A nanobody against an acidic face of a CARDB domain

The surface this binder covers is a patch of strands and loops where many aspartates surround a few hydrophobic side chains. It belongs to a CARDB domain-containing protein from a Planctomycetota bacterium, and the binder is a 113-residue nanobody.

Target sequence: MAGTLPRTATVVLAAVLIASSGCGRRSDIDLTFDHGLRSSPTPPTSLVPLTLSFDIINDSLDDVDNVEWVINRDGVAFKSGIIGHIDDGDFDFGTVSFTETAGSHIYEFVIDPANRIRERSEDNNVSVITVVVPPGGTG

Starting binder: QVQLQESGGGLVQAGGSLRLSCAASGNTRLVRRVGWYRQAPGKEREFVAAISKKGKTDYADSVKGRFTISRDNAKNTVYLQMNSLKPEDTAVYYCASGARRYWGQGTQVTVSS

A model of the two together, with the target as the first chain:
């Protein structure tokens, strides 16, 4: 409980020591996002394609290649892809578009789902949204 | 080492426009993604807009259609054109780069009704 307070406070102490000595000895790649997964249009309709958009930030001093991502829909694999290259300290983003049915749908965006890229933190790789699509034409 | 300097803030009436600048100096090769963030008193800092080195842009929903982020790589400067300003846009605006490692000092934007 308190003792497992992601001794990121402890890590913060260690990070202070590491920061003062520079970053030369280990990779500190950390893939993350500002927004995570978003949808449009708002409000959604079943008559207009739904677009999901996402961002991937390379929060590090090293380039990263072949960043895999997936979007799961209602607990099932739905869309996937690869961002070929993201420069150190930069970002990229993507979109997927499709017609969705009326109802409540849960989308889960996952960066590097197979943990192929060694990262400093894996905790910031998942973003989840719920989109409620009203009945078409009766609105 | 990268230094970021915001400018262009001020007082403006609702419906008005301002253009913020984020000028980078120092080792500007480290300036890739540049993001704009804002913080109103008593609130957490929130994302506004970002632009990649290659010019791809992303916006918070609350500013889409009203704000435009752009960059002039020859001047090492990123701009935020803010149109149709609302009192809710009142905040200190910050730019950040180096995956949010380097921050400017902030510039105040005040939108009066």
């Amino acid at each position: 409980m308190a003792g497992t307070l992601p001794r990121t406070a402890t890590v913060v102490l260690a990070a202070v020591l590491i920061a003062s000595s520079g970053c030369g000895r280990r990779s500190d790649i950390d893939l993350t996002f500002d927004h995570g997964l978003r949808s449009s249009p708002t409000p959604p309709t079943s008559l207009v394609p739904l677009t999901l958009s996402f961002d991937i930030i390379n929060d590090s001093l090293d380039d990263v290649d072949n960043v895999e991502w997936v979007i799961n829909r209602d607990g099932v694999a739905f869309k996937s892809g690869i961002i070929g290259h993201i420069d150190d300290g930069d970002f990229d983003f993507g979109t997927v578009s499709f017609t969705e049915t009326a109802g409540s749908h849960i989308y889960e965006f996952v960066i590097d789902p197979a943990n192929r890229i060694r990262e400093r933190s894996e905790d910031n790789n998942v973003s989840v949204i719920t989109v409620v699509v009203p009945p078409g034409g009766t609105g | 080492q990268v230094q970021l300097q915001e400018s262009g803030g001020g007082l403006v009436q609702a419906g008005g426009s301002l253009r913020l600048s984020c000028a980078a100096s120092g080792n500007t090769r480290l300036v890739r993604r540049v993001g704009w963030y804002r913080q109103a008193p008593g609130k957490e800092r929130e994302f506004v807009a970002a632009i990649s080195k290659k010019g791809k842009t992303d916006y918070a929903d609350s500013v889409k259609g009203r704000f435009t982020i752009s960059r002039d790589n020859a001047k090492n400067t990123v701009y935020l054109q803010m149109n149709s300003l609302k009192p809710e846009d009142t905040a200190v605006y910050y730019c950040a780069s180096g995956a949010r490692r380097y921050w400017g000092q902030g510039t105040q934007v005040t939108v009066s009704s």

Numbering runs sequentially along each chain and follows no antibody scheme. All structures and changes in binding here are predictions, not measurements. Each variant is built on the running best and compared with it.

In the starting binder, R32 of CDR1 forms a salt bridge with target D88, while K56 of CDR2 pairs with target D92 and touches F93. How do R32L and K56R together alter the predicted interaction? It is greatly enhanced, and this variant becomes the running best. The binder shifts, setting L32 against target S60, L61 and G89. R56 pairs with target D90 and hydrogen-bonds to the F91 backbone, and binder K53 takes over the bridge to D88. Neither substitution can be credited alone.

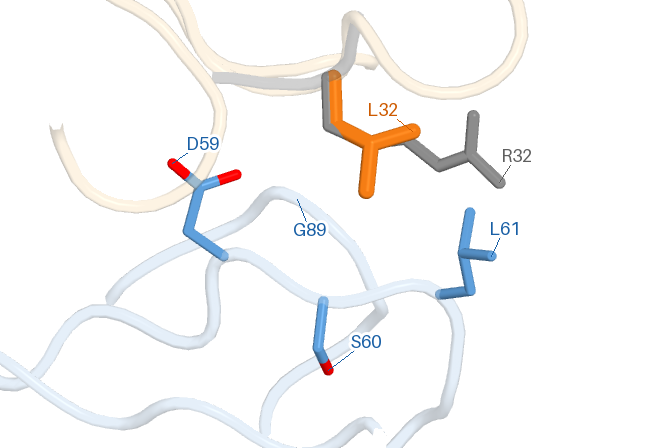
R32L near target D59, S60, L61 and G89, with the old binder laid onto the new pose, the old side chain gray, the new one orange and the target blue. Only one of the repeated predictions is pictured each time, with dashes for its possible hydrogen bonds; the text follows the consensus of the predictions, so the two can differ.

Binder R56 now holds both target D90 and F91. What happens to binding with R56N? It is predicted to weaken. Asparagine still hydrogen-bonds to D90 and touches F91, but the salt bridge and the backbone bond are gone, probably for want of charge and reach.

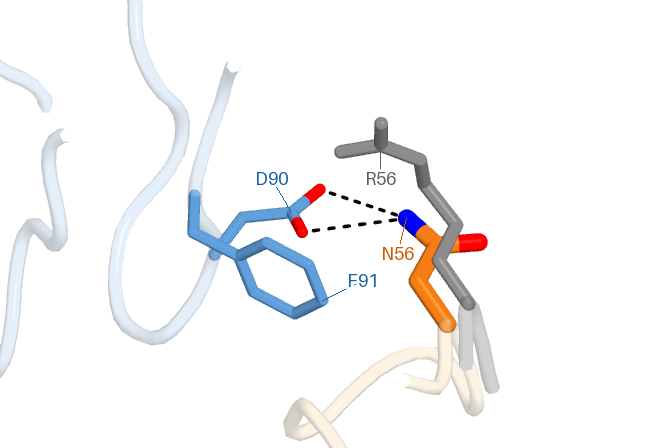
R56N beside target D90 and F91.

R101, in the binder's CDR3, lies against target R120 despite their like charges. Does R101Q hurt or help? It hurts, by prediction. Glutamine makes no lasting contact, so the arginine's contact, or its charge near an acidic surface, may outweigh the repulsion.

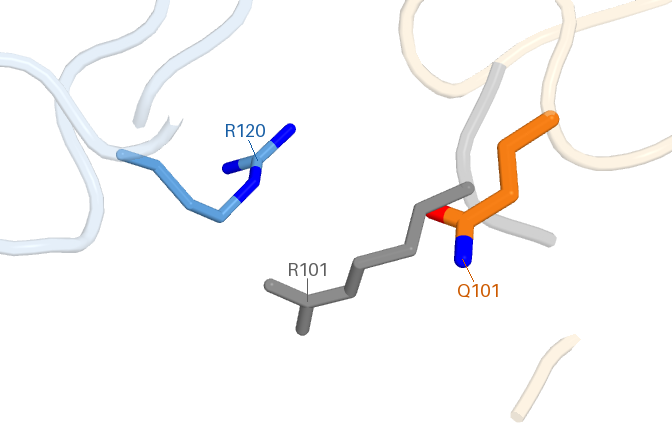
R101Q beside target R120.

Binder D58, in CDR2, hydrogen-bonds to target H35 and touches F91 and F93, with the like-charged D55 nearby. Is predicted binding worse or better with D58W? Much worse. The binder can no longer be placed reliably, perhaps because tryptophan is too bulky for this spot.

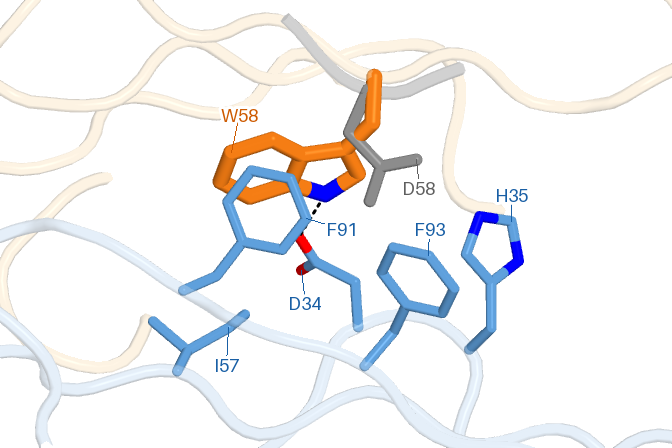
D58W among target D34, H35, I57, F91 and F93.

In CDR2, binder S52 rests on target D90 and F91, and binder Y59 only grazes target H35. Which label fits S52A with Y59H: beneficial, detrimental or neutral? Neutral in the prediction, so the running best stands. Both replacements keep those contacts, suggesting that neither original hydroxyl is essential.

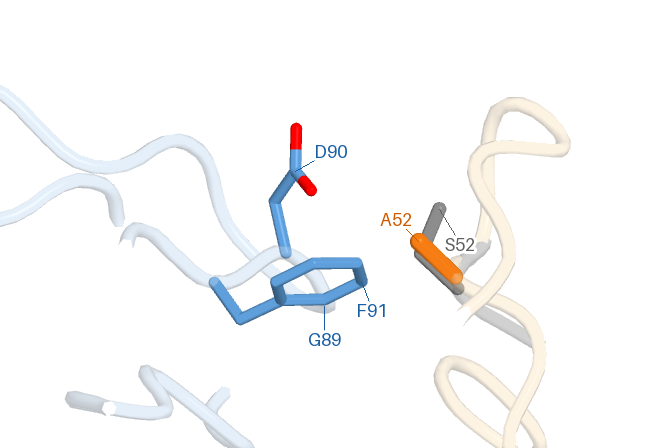
S52A beside target G89, D90 and F91.

Binder A99, in CDR3, touches target D30 and D59 and bonds to D59 through its backbone. Would A99I strengthen the grip? No, the modelled grip weakens. Isoleucine reaches target T32 and I57, but its binder neighbors lose hydrogen bonds, G98 to target D59 and R100 to target T32. The extra bulk probably nudges the loop.

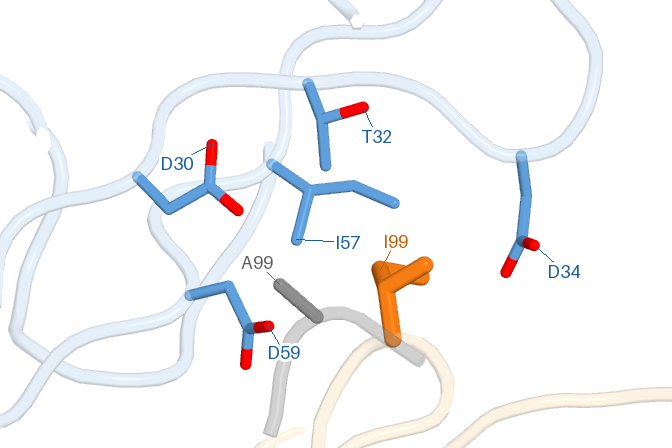
A99I among target D30, T32, D34, I57 and D59.

Binder K53, in CDR2, pairs with target D88 and bonds backbone to backbone with G89, while binder Y59 brushes target H35. How do K53H and Y59S alter the interaction? It is predicted to diminish. Histidine offers D88 a hydrogen bond in place of the salt bridge, the G89 backbone bond disappears, and serine loses touch with the target. Binder K54 picks up D88, apparently without compensating, though either substitution could be responsible.

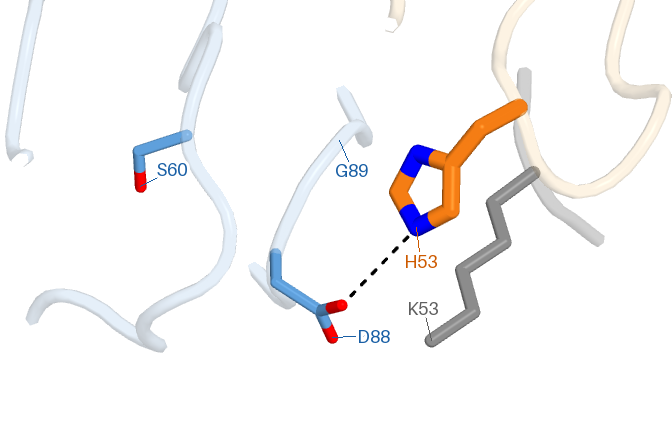
K53H beside target S60, D88 and G89.

Binder R56 still bridges to target D90 and bonds to the F91 backbone. What happens with R56Q? Predicted binding gets much weaker, and no dependable arrangement emerges. Losing the charge may contribute, but the contacts do not explain why glutamine fares worse than asparagine.

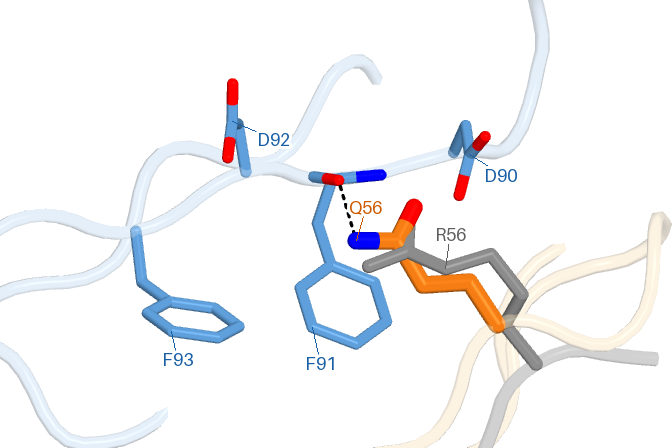
R56Q near target D90, F91, D92 and F93.

While binder R56 holds target D90 and F91, R100 in CDR3 pairs with target D34 and hydrogen-bonds to T32 and the F33 backbone. Do R56T and R100T together hurt or help? They hurt the predicted binding badly. T56 keeps a hydrogen bond to D90 and contact with F91, but T100 makes no steady contact. Both arginines' salt bridges vanish together, so the cost cannot be divided.

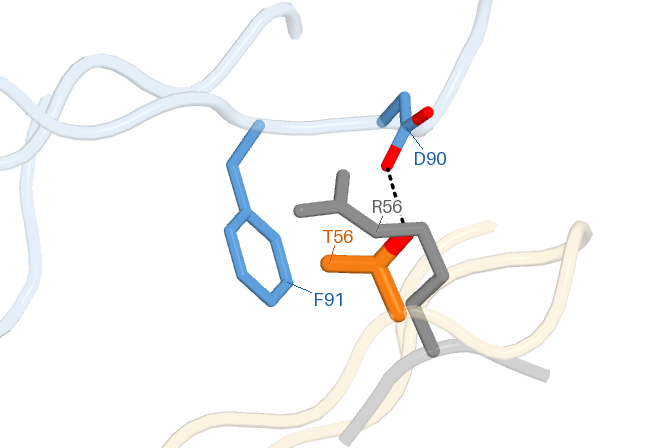
R56T beside target D90 and F91.

Binder R33, in CDR1, forms a salt bridge with target D34 and touches I57. Is binding worse or better with R33Y? Better, as predicted, and this becomes the running best. Tyrosine hydrogen-bonds to D34 and lies against I57, D59 and F91. Its ring seems to suit the hydrophobic center, while binder R100 still supplies D34 with a positive partner.

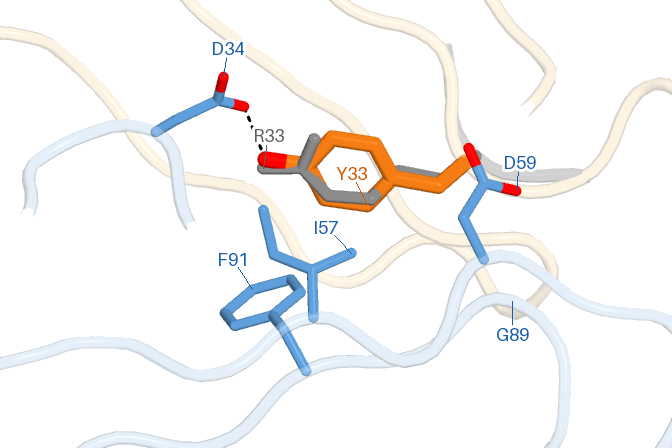
R33Y among target D34, I57, D59, G89 and F91.

In this design, binder R56 retains its bonds to target D90 and the F91 backbone. Is R56W beneficial, detrimental or neutral? Detrimental to computed binding. Tryptophan touches target L5, R7 and F91, but the added surface apparently cannot replace the lost polar bonds.

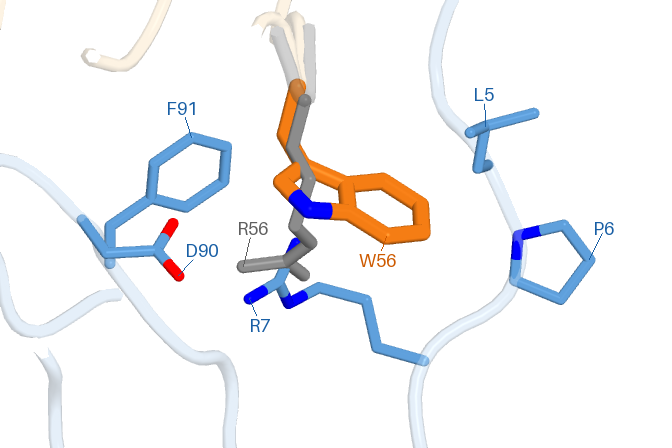
R56W near target L5, P6, R7, D90 and F91.

Binder L32 nestles against target S60, L61 and G89, and binder R100 ties down target T32, F33 and D34. Would L32K with R100L strengthen the grip? No, it is expected to weaken greatly. Lysine gains a bridge to D88 and a bond to the S60 backbone but leaves L61, while L100 merely brushes D34. The lost arginine bonds are a plausible cause, though the pair is not separated.

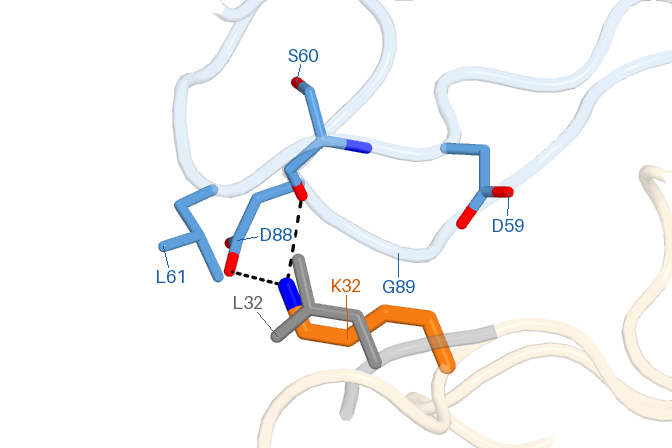
L32K among target D59, S60, L61, D88 and G89.

Binder R29, in CDR1, hardly reaches target L61, whereas binder R56 bonds to target D90 and F91. How do R29L and R56M alter the predicted interaction? It is greatly diminished. L29 remains marginal, and methionine touches F91 without either polar bond. This fits the other losses of R56, although removing the charge of R29 may also count.

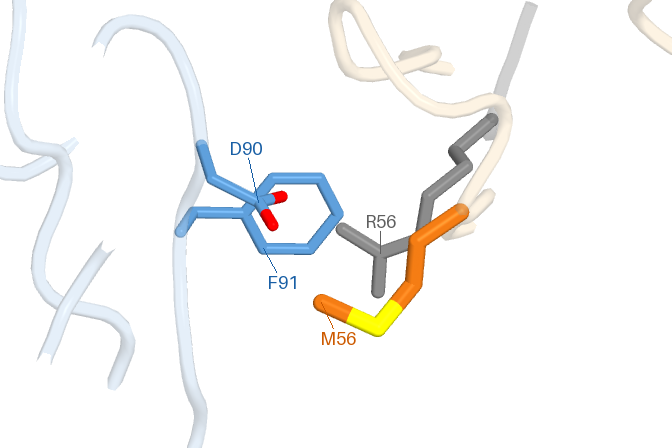
R56M beside target D90 and F91.

Binder G98, in CDR3, offers only a backbone hydrogen bond to target D59. What happens with G98Y? Predicted binding improves, giving a new running best. Tyrosine keeps that bond, lies against target D28 and R120, and hydrogen-bonds to both. It probably helps by filling unused space at the edge of the patch.

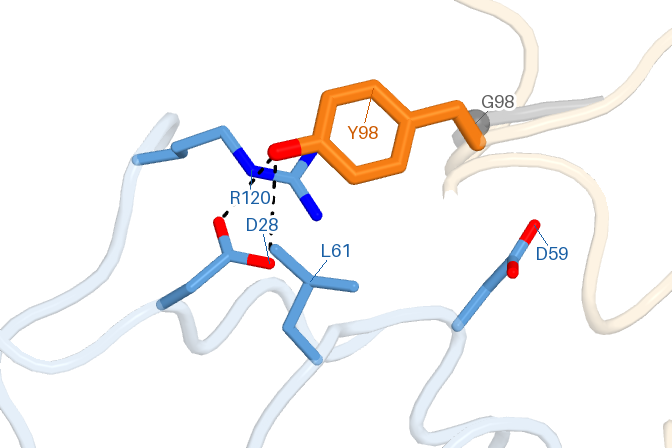
G98Y among target D28, D59, L61 and R120.

Binder Y33 hydrogen-bonds to target D34 and D59 and covers I57, G89 and F91, while binder R100 grips target T32, F33 and D34. Do Y33W and R100K hurt or help? They are predicted to hurt greatly. Tryptophan retains only contact with D34 and I57. Lysine keeps the D34 bridge but loses the bonds to T32 and F33. Either loss could matter, and keeping the charge does not rescue this pair.

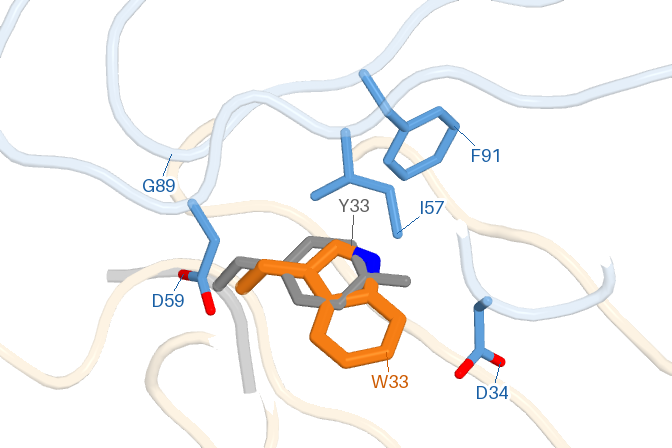
Y33W among target D34, I57, D59, G89 and F91.

Binder R29 makes only glancing contact with target L61. Is binding worse or better with R29P? Far worse in the prediction. Proline makes no steady contact, binder L30 leaves target L61, and binder Y98 loses target D28. Proline may distort CDR1, or the missing positive charge may matter, as it might with R29L.

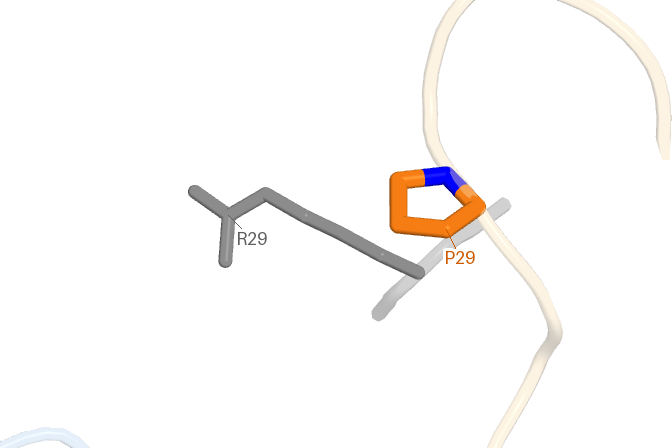
R29P with the old binder laid onto the new pose and no target residue close enough to be drawn.

Binder L32 still sits against target S60, L61 and G89. Which label suits L32I: beneficial, detrimental or neutral? Detrimental, according to the prediction. Isoleucine touches the same residues, but binder Y33 loses its backbone bond to target D59, and binder Y98 lies less closely against target D28. Branching nearer the backbone may disturb the neighbors' fit.

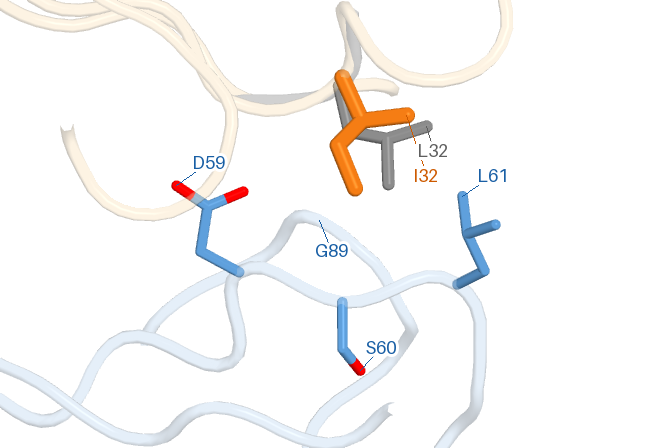
L32I among target D59, S60, L61 and G89.

Binder R100 bonds to target T32, F33 and D34. Would R100E strengthen the grip? No, the predicted grip is far weaker, and the binder finds no convincing position. Glutamate presumably repels D34 and cannot donate the hydrogen bonds that arginine does.

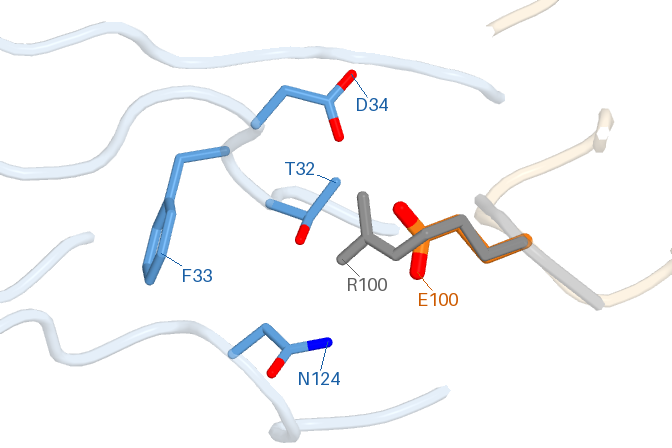
R100E near target T32, F33, D34 and N124, with the variant laid onto the earlier design's pose.

The best design overall carries R32L, R33Y, K56R and G98Y. It is predicted to bind far better than the starting binder, with a confidently modelled interface.

Final binder: QVQLQESGGGLVQAGGSLRLSCAASGNTRLVLYVGWYRQAPGKEREFVAAISKKGRTDYADSVKGRFTISRDNAKNTVYLQMNSLKPEDTAVYYCASYARRYWGQGTQVTVSS

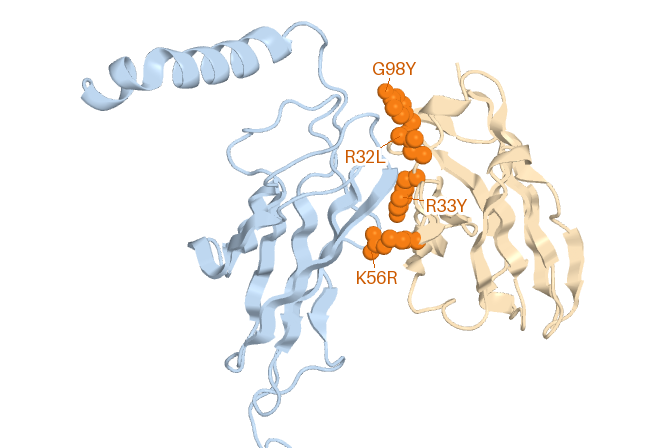
The whole final complex, with the target pale blue, the binder pale orange and the side chains that differ from the start as orange spheres.

The predictions favor a binder that meets this target's aspartates with long, positive side chains: R56 for target D90 and the F91 backbone, R100 for target D34, T32 and F33, and probably K53 for target D88. They favor tyrosine at binder position 33, over target I57 and F91, and at 98, against target D28 and R120, where a ring can both cover surface and hydrogen-bond. Leucine suits binder position 32, beside target L61.

They also favor keeping binder A99 small and retaining D58, R29 and R101, even though these look imperfect or peripheral. The changes to avoid are uncharged residues at binder position 56, an acid at 100, added bulk at 58 or 99, isoleucine at 32 and proline at 29.